Mutating a minibinder against dihydrodipicolinate reductase from Pseudooceanicola antarcticus

The binder covers a patch of β-strands and connecting loops on Pseudooceanicola antarcticus dihydrodipicolinate reductase, where aromatic and aliphatic side chains lie among threonines, glycines and arginines. The binder itself has 94 residues in four helices. All structures and outcomes here are computed predictions, not measurements, and real binding may differ.

Target sequence: MCQTTSSALPTPIATVALAMSLLSTIPAPAGAEDFLPIETRADFLDLVDGAKLTTLGMTLYIRSDGRITGTAYGARLRGEWEWSDAYFCRTLSWGGQNLPLNCHSVTLLSRTLRMTEQEGQGTFVDFFLQN

Starting binder: QLSEEELRRALLAVLRELIAFLRERVAETTDPELKENFEEEIRQFEEALEELERDPGAAEKIKRQFAGAREFFAGDLASDEMKYLKRLFERIEQ

This is the structural model for those sequences.
Amino acid sequence: MCQTTSSALPTPIATVALAMSLLSTIPAPAGAEDFLPIETRADFLDLVDGAKLTTLGMTLYIRSDGRITGTAYGARLRGEWEWSDAYFCRTLSWGGQNLPLNCHSVTLLSRTLRMTEQEGQGTFVDFFLQN
Amino acid sequence: QLSEEELRRALLAVLRELIAFLRERVAETTDPELKENFEEEIRQFEEALEELERDPGAAEKIKRQFAGAREFFAGDLASDEMKYLKRLFERIEQ
Repeated sequence: MCQTTSSALPTPIATVALAMSLLSTIPAPAGAEDFLPIETRADFLDLVDGAKLTTLGMTLYIRSDGRITGTAYGARLRGEWEWSDAYFCRTLSWGGQNLPLNCHSVTLLSRTLRMTEQEGQGTFVDFFLQN
Repeated sequence: QLSEEELRRALLAVLRELIAFLRERVAETTDPELKENFEEEIRQFEEALEELERDPGAAEKIKRQFAGAREFFAGDLASDEMKYLKRLFERIEQ
């Protein structure tokens, strides 16, 4: 196959310049679309293992051995989690009262870890990561 | 669906009631680790209350921070505390 690399000479410099200009024009958007997905167990643990996750009235610790501990609204939280497909799936008890299994999509923006219930179809809660 | 001012007033009331509720839990709790955690929850609610008093526009952010609480109220309603908290959060939901 004869390569057309010699025919590419007429435009490569202009193309490179345009590509560099495009990199400089990307806006810095704010909002839900700026959250990036966390899709593997390993990437998830890199963020949460050893971290204190906080939101208003709630503190969670998500441990590499599959346990969840913490407190919320004046009661102890305990639970278990598993990574299934691309979801953080967990069972919890709140002050000894059982809560349903819920699987969350997990997304990240800076130090904010967003967990969206019902595999991304429900409401979300934002946790601040403190390492 | 609450107006912005109705939401703000409901959030102020809910935050004050949560602080009072948590102070009772601190007084009842003998485990030092739990007591410290509940005191941290009080500080978080006090900071949210101060922010809301300073900036009424914070109401939607604070409502969103409460959004995760409804998962706790989808479970068994075995205790008076859970029933109380459920009623409390209904005042700020649509």

Each variant is built on, and compared with, the best design so far, called the reference. Mutations are always in the binder.

1. With p.Glu41Ala and p.Phe45Tyr, both in helix 2, the modelled interface improves. Glu41 hydrogen-bonds to target Thr71 and the target backbone from Ala72 to Gly74, whereas Ala41 has no lasting contact. Tyr45 keeps the phenylalanine's packing on target Leu56 and Gly57 but loses target Tyr73, which gains a hydrogen bond from the backbone of binder Ala69. Burying a carboxylate may cost more than its bonds repay, though neither mutation is tested alone. This variant becomes the reference.

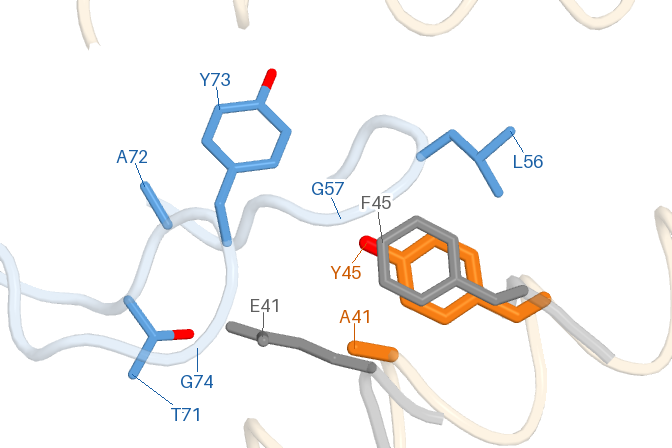
p.Glu41Ala and p.Phe45Tyr near target Leu56, Gly57 and Thr71 to Gly74, with old side chains gray, new ones orange and target residues blue. Each close-up shows one of several predicted models, with close polar atoms joined by dashes; the text counts only contacts that most of the models share.

2. Combining p.Ala48Val in helix 2 with p.Glu71Asp in helix 3 makes the modelled interaction much weaker. Val48 only grazes target Leu56, where alanine packs. Asp71 trades the glutamate's salt bridge to target Arg90 for contact with target Thr123, and the binder shifts. The shorter acid probably cannot reach the arginine, but valine may share the blame.

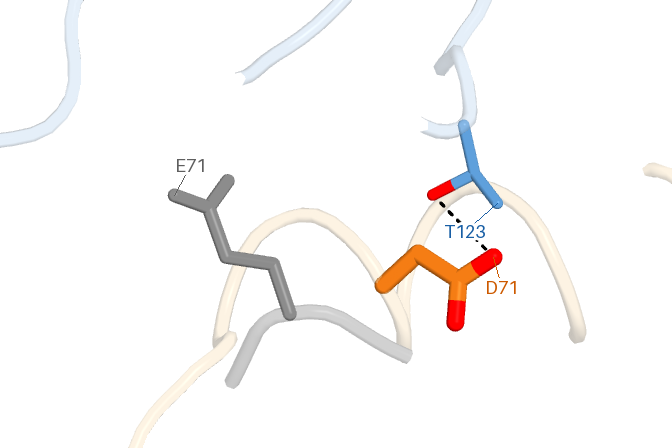
p.Glu71Asp beside target Thr123, with the old binder superimposed on the new pose.

3. The modelled interface deteriorates sharply with p.Ala67Gly and p.Phe73Tyr in helix 3. Position 67 is only in glancing contact either way. Binder Phe73 packs against target Tyr73 and Trp94, which its replacement merely brushes. A hydroxyl may suit this aromatic patch poorly, and glycine may also loosen the helix.

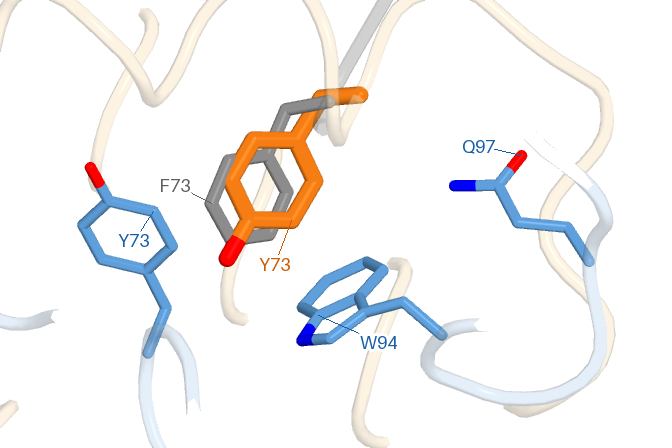
p.Phe73Tyr with target Tyr73, Trp94 and Gln97.

4. On its own, p.Leu34Ser in helix 2 leaves the modelled interaction far weaker. Leucine rests on target Thr71 and Arg76, while serine has no persistent partner. The position seems to need a sizeable nonpolar side chain, for the target or for the binder's own packing.

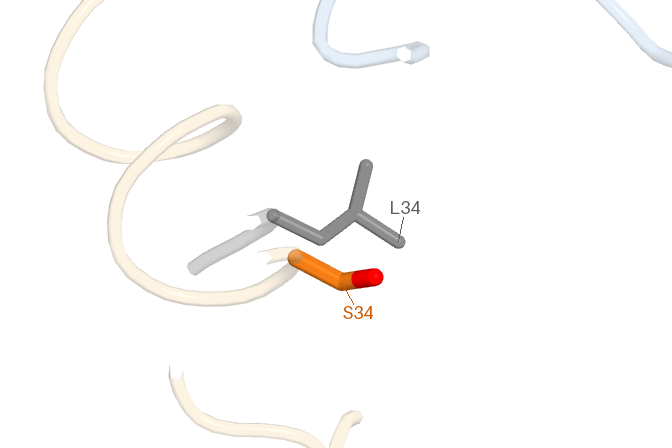
p.Leu34Ser, with the old binder overlaid on the new pose and no target residue near enough to draw.

5. Under p.Phe21Pro in helix 1 and p.Arg64Tyr in helix 3, the modelled interface deteriorates severely. Proline loses the phenylalanine's faint contact with target Tyr73 and Gly74. Tyrosine gives up the arginine's packing and backbone hydrogen bond at target Phe124, and the binder moves. A proline within a helix is a likely culprit, though it is not isolated.

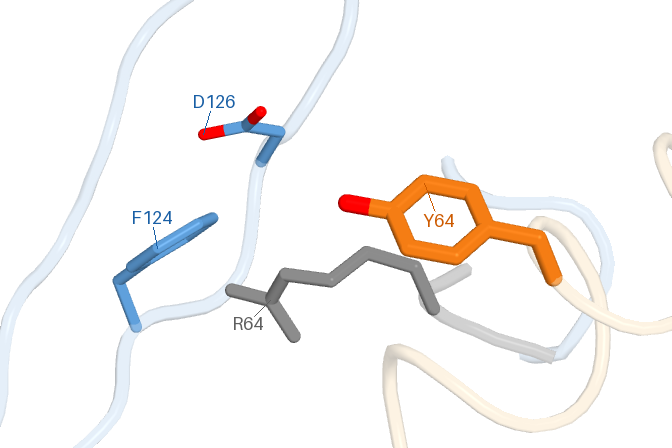
p.Arg64Tyr beside target Phe124 and Asp126.

6. Next is p.Gln44Asn in helix 2, and the modelled interaction gets much weaker. Glutamine hydrogen-bonds to the backbone of target Gly57. Asparagine only skims target Thr54 to Leu56, and the pose changes. The amide is the same but sits one methylene closer to the helix, so reach is probably what matters.

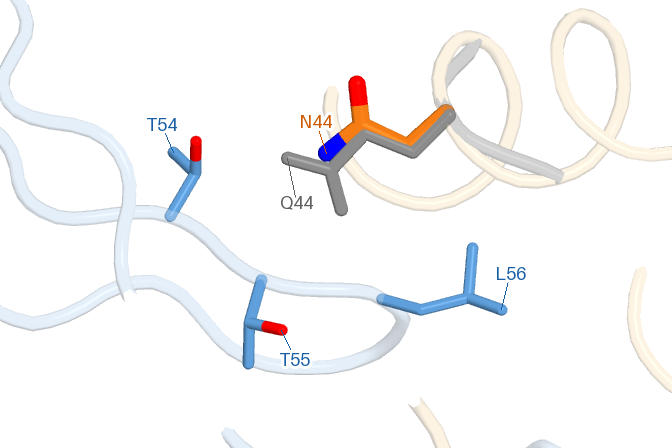
p.Gln44Asn near target Thr54, Thr55 and Leu56, with the old binder superimposed on the new pose.

7. With p.Arg64Lys, the modelled interface is essentially unchanged, and the reference stays. Lysine keeps the positive charge but none of the arginine's hold on target Phe124. That contact therefore looks dispensable, and its loss alone is unlikely to explain variant 5.

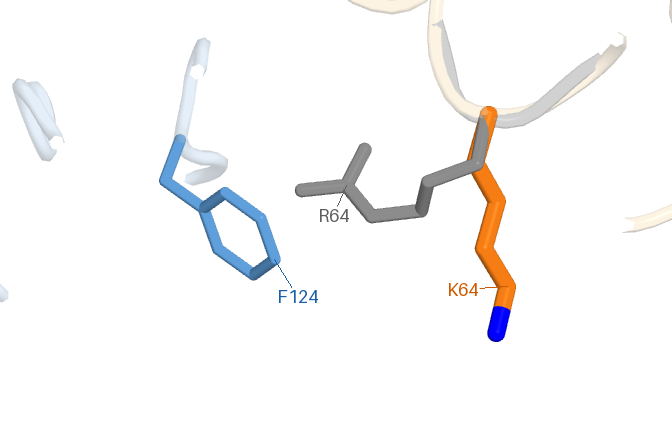
p.Arg64Lys beside target Phe124.

8. Pairing p.Gln65Tyr with p.Phe66Ala in helix 3 weakens the modelled interaction greatly. Where Gln65 packs on target Leu56, Tyr65 packs on target Thr55 and Asp126, hydrogen-bonds to target Thr112, and bonds through its backbone to target Thr55 and Leu56. Ala66 still touches Leu56, but with much less surface than phenylalanine. The missing ring may outweigh the new contacts, although the two effects cannot be separated.

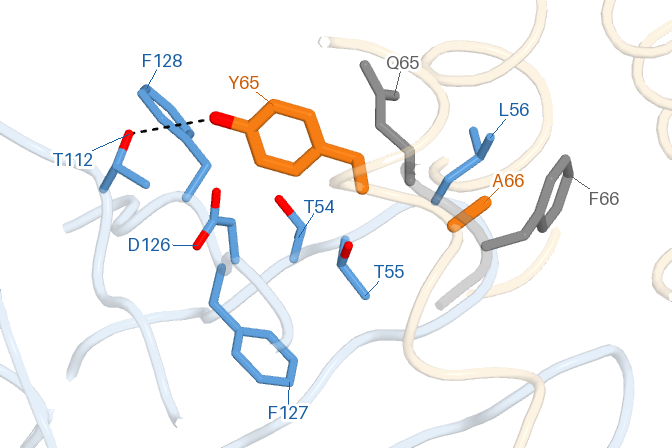
p.Gln65Tyr and p.Phe66Ala with target Thr54 to Leu56, Thr112 and Asp126 to Phe128.

9. The modelled interface holds about level with p.Asn37Asp and p.Tyr45Phe in helix 2. Asp37 keeps the asparagine's contact with target Thr71 and adds target Thr59. Phe45 packs on target Leu56 and Gly57 as tyrosine does. Unless the effects cancel, the hydroxyl at 45 matters little. Neither mutation is kept.

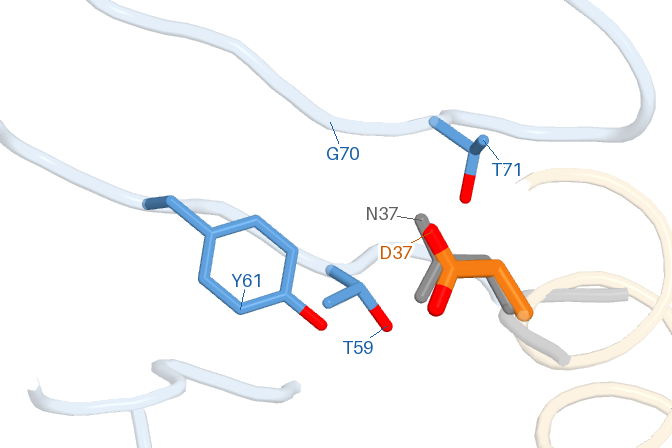
p.Asn37Asp with target Thr59, Tyr61, Gly70 and Thr71.

10. With p.Asn37Tyr and p.Phe73Val, the modelled interface deteriorates a great deal. Tyr37 reaches target Tyr61 as well as Thr71. Valine retains target Trp94 but loses target Tyr73, and the binder shifts. As in variant 3, replacing binder Phe73 accompanies a large loss, although the bulk at 37 could contribute.

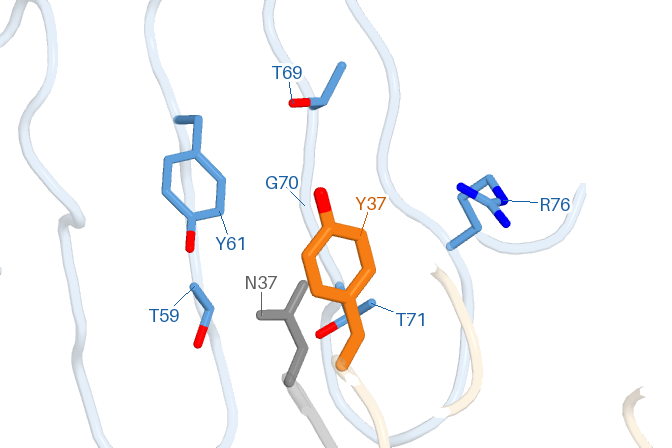
p.Asn37Tyr among target Thr59, Tyr61, Thr69 to Thr71 and Arg76.

11. Introducing p.Glu71Lys and p.Phe72Leu in helix 3 makes the modelled interaction weaker. Lysine forms a salt bridge with target Glu117 in place of the glutamate's bridge to target Arg90. Leucine keeps target Met58, Tyr73 and Trp94 but loses the phenylalanine's contacts with target Ala72, Leu77, Leu92 and Leu99. It probably underfills this hydrophobic pocket, though the charge reversal may also count.

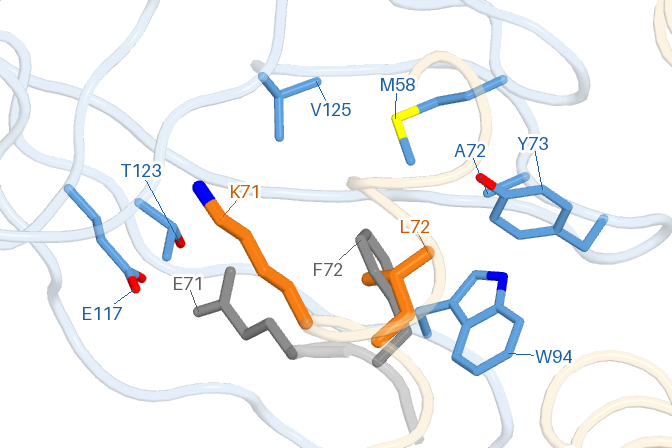
p.Glu71Lys and p.Phe72Leu with target Met58, Ala72, Tyr73, Trp94, Glu117, Thr123 and Val125.

12. With p.Gly68Ala in helix 3, the modelled interaction gets stronger. Glycine scarcely meets target Met58, Tyr73 and Val125, whereas alanine packs on Val125. Binder Gln65 also gains a backbone-to-backbone hydrogen bond with target Leu56, and binder Leu85 settles on target Tyr73. The methyl plausibly fills a small gap while steadying the helix. This variant is the new reference.

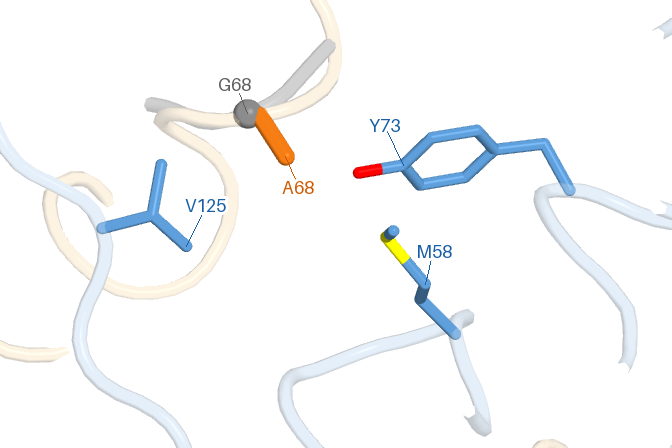
p.Gly68Ala with target Met58, Tyr73 and Val125.

13. Adding p.Ala41His in helix 2 and p.Gly57Ala in helix 3 leaves the modelled interface much as it is. Alanine at 41 just grazes target Gly57, while histidine hydrogen-bonds to that residue's backbone and to target Thr59, and packs on target Met58 and Thr71. Binder position 57 stays clear of the target. The new bonds may only repay the cost of burying a polar ring. The reference stands.

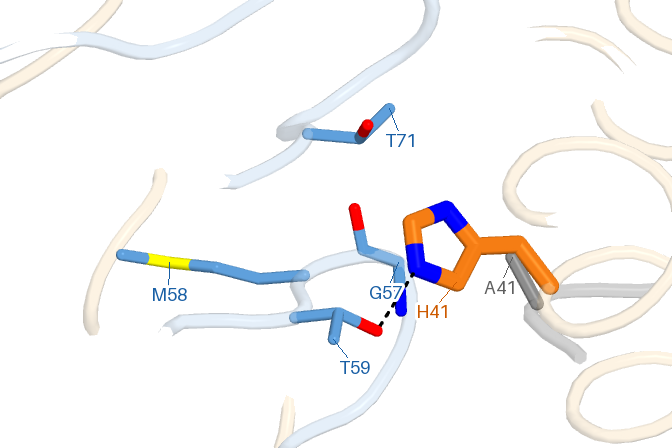
p.Ala41His with target Gly57, Met58, Thr59 and Thr71.

14. The modelled interface deteriorates with p.Gln65Val. Valine still packs on target Leu56, but the backbone hydrogen bonds from position 65 to target Thr55 and Leu56 disappear. Tyrosine allows these bonds in variant 8, so valine's branching next to the main chain may be what disturbs them.

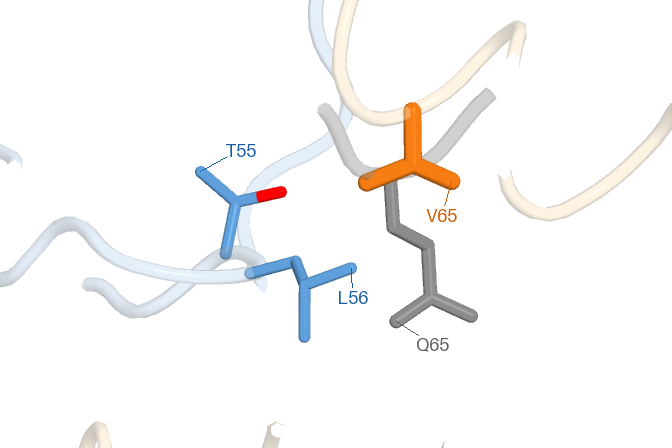
p.Gln65Val beside target Thr55 and Leu56.

15. With p.Asn37Gln and p.Glu50Ala in helix 2, the modelled interaction is about as strong as before. Asn37 packs on target Thr59 and Thr71. Glutamine exchanges Thr59 for target Gly70 and hydrogen-bonds to both the side chain and backbone of Thr71, with no evident benefit. Position 50 makes no stable contact either way. Neither mutation is retained.

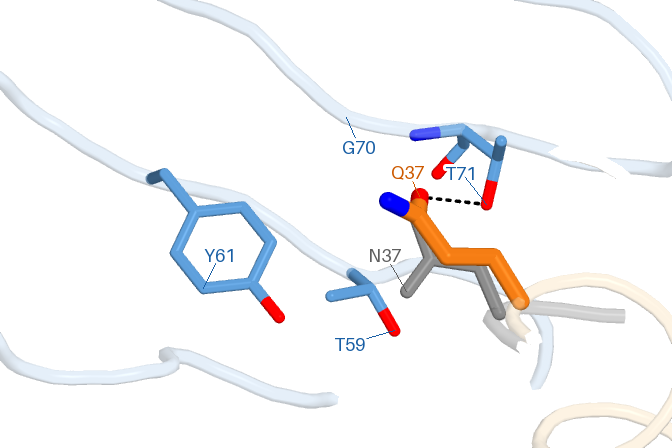
p.Asn37Gln with target Thr59, Tyr61, Gly70 and Thr71.

16. Combining p.Asn37Gln with p.Asp76Pro, in the loop after helix 3, makes no real difference to the modelled interface. Glutamine again hydrogen-bonds to target Thr71, and proline, like aspartate, only brushes target Gln97. A loop probably accommodates proline more easily than a helix does. The reference is unchanged.

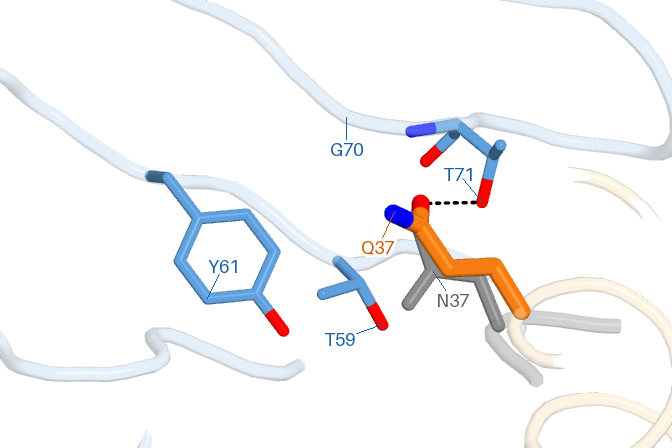
p.Asn37Gln in this variant, near target Thr59, Tyr61, Gly70 and Thr71.

The best design is variant 12, carrying p.Glu41Ala, p.Phe45Tyr and p.Gly68Ala. Its modelled interface improves on the starting one and is predicted with confidence.

Final binder: QLSEEELRRALLAVLRELIAFLRERVAETTDPELKENFEEAIRQYEEALEELERDPGAAEKIKRQFAAAREFFAGDLASDEMKYLKRLFERIEQ

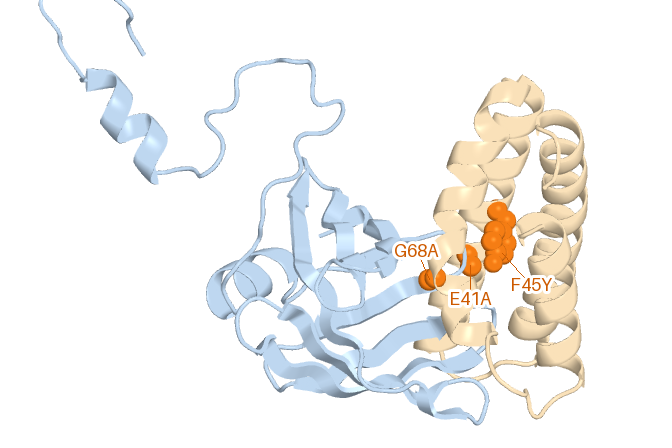
The final complex, with the target pale blue, the binder pale orange and side chains that differ from the start as orange spheres.

For this target, the predictions favor an aromatic core on binder helix 3: Phe72 in the pocket around target Met58, Leu77 and Trp94, Phe73 against target Tyr73 and Trp94, and Phe66 on target Leu56. They also favor Glu71 reaching target Arg90, although these positions are changed only in paired mutations. Single mutations give firmer support to binder Ala68 against target Val125, Leu34 on target Arg76, Gln44 reaching the backbone of target Gly57, and Gln65 with its backbone bonded to target Thr55 and Leu56.

Other binder positions look more forgiving: alanine or histidine at 41, either aromatic ring tried at 45, asparagine, aspartate or glutamine at 37, and arginine or lysine at 64. The predictions argue against shortening the side chains at 34 and 44, valine at 65 and glycine at 68. More tentatively, they disfavor shrinking the core aromatics, a hydroxyl at 73, a buried acid at 41 and proline in helix 1.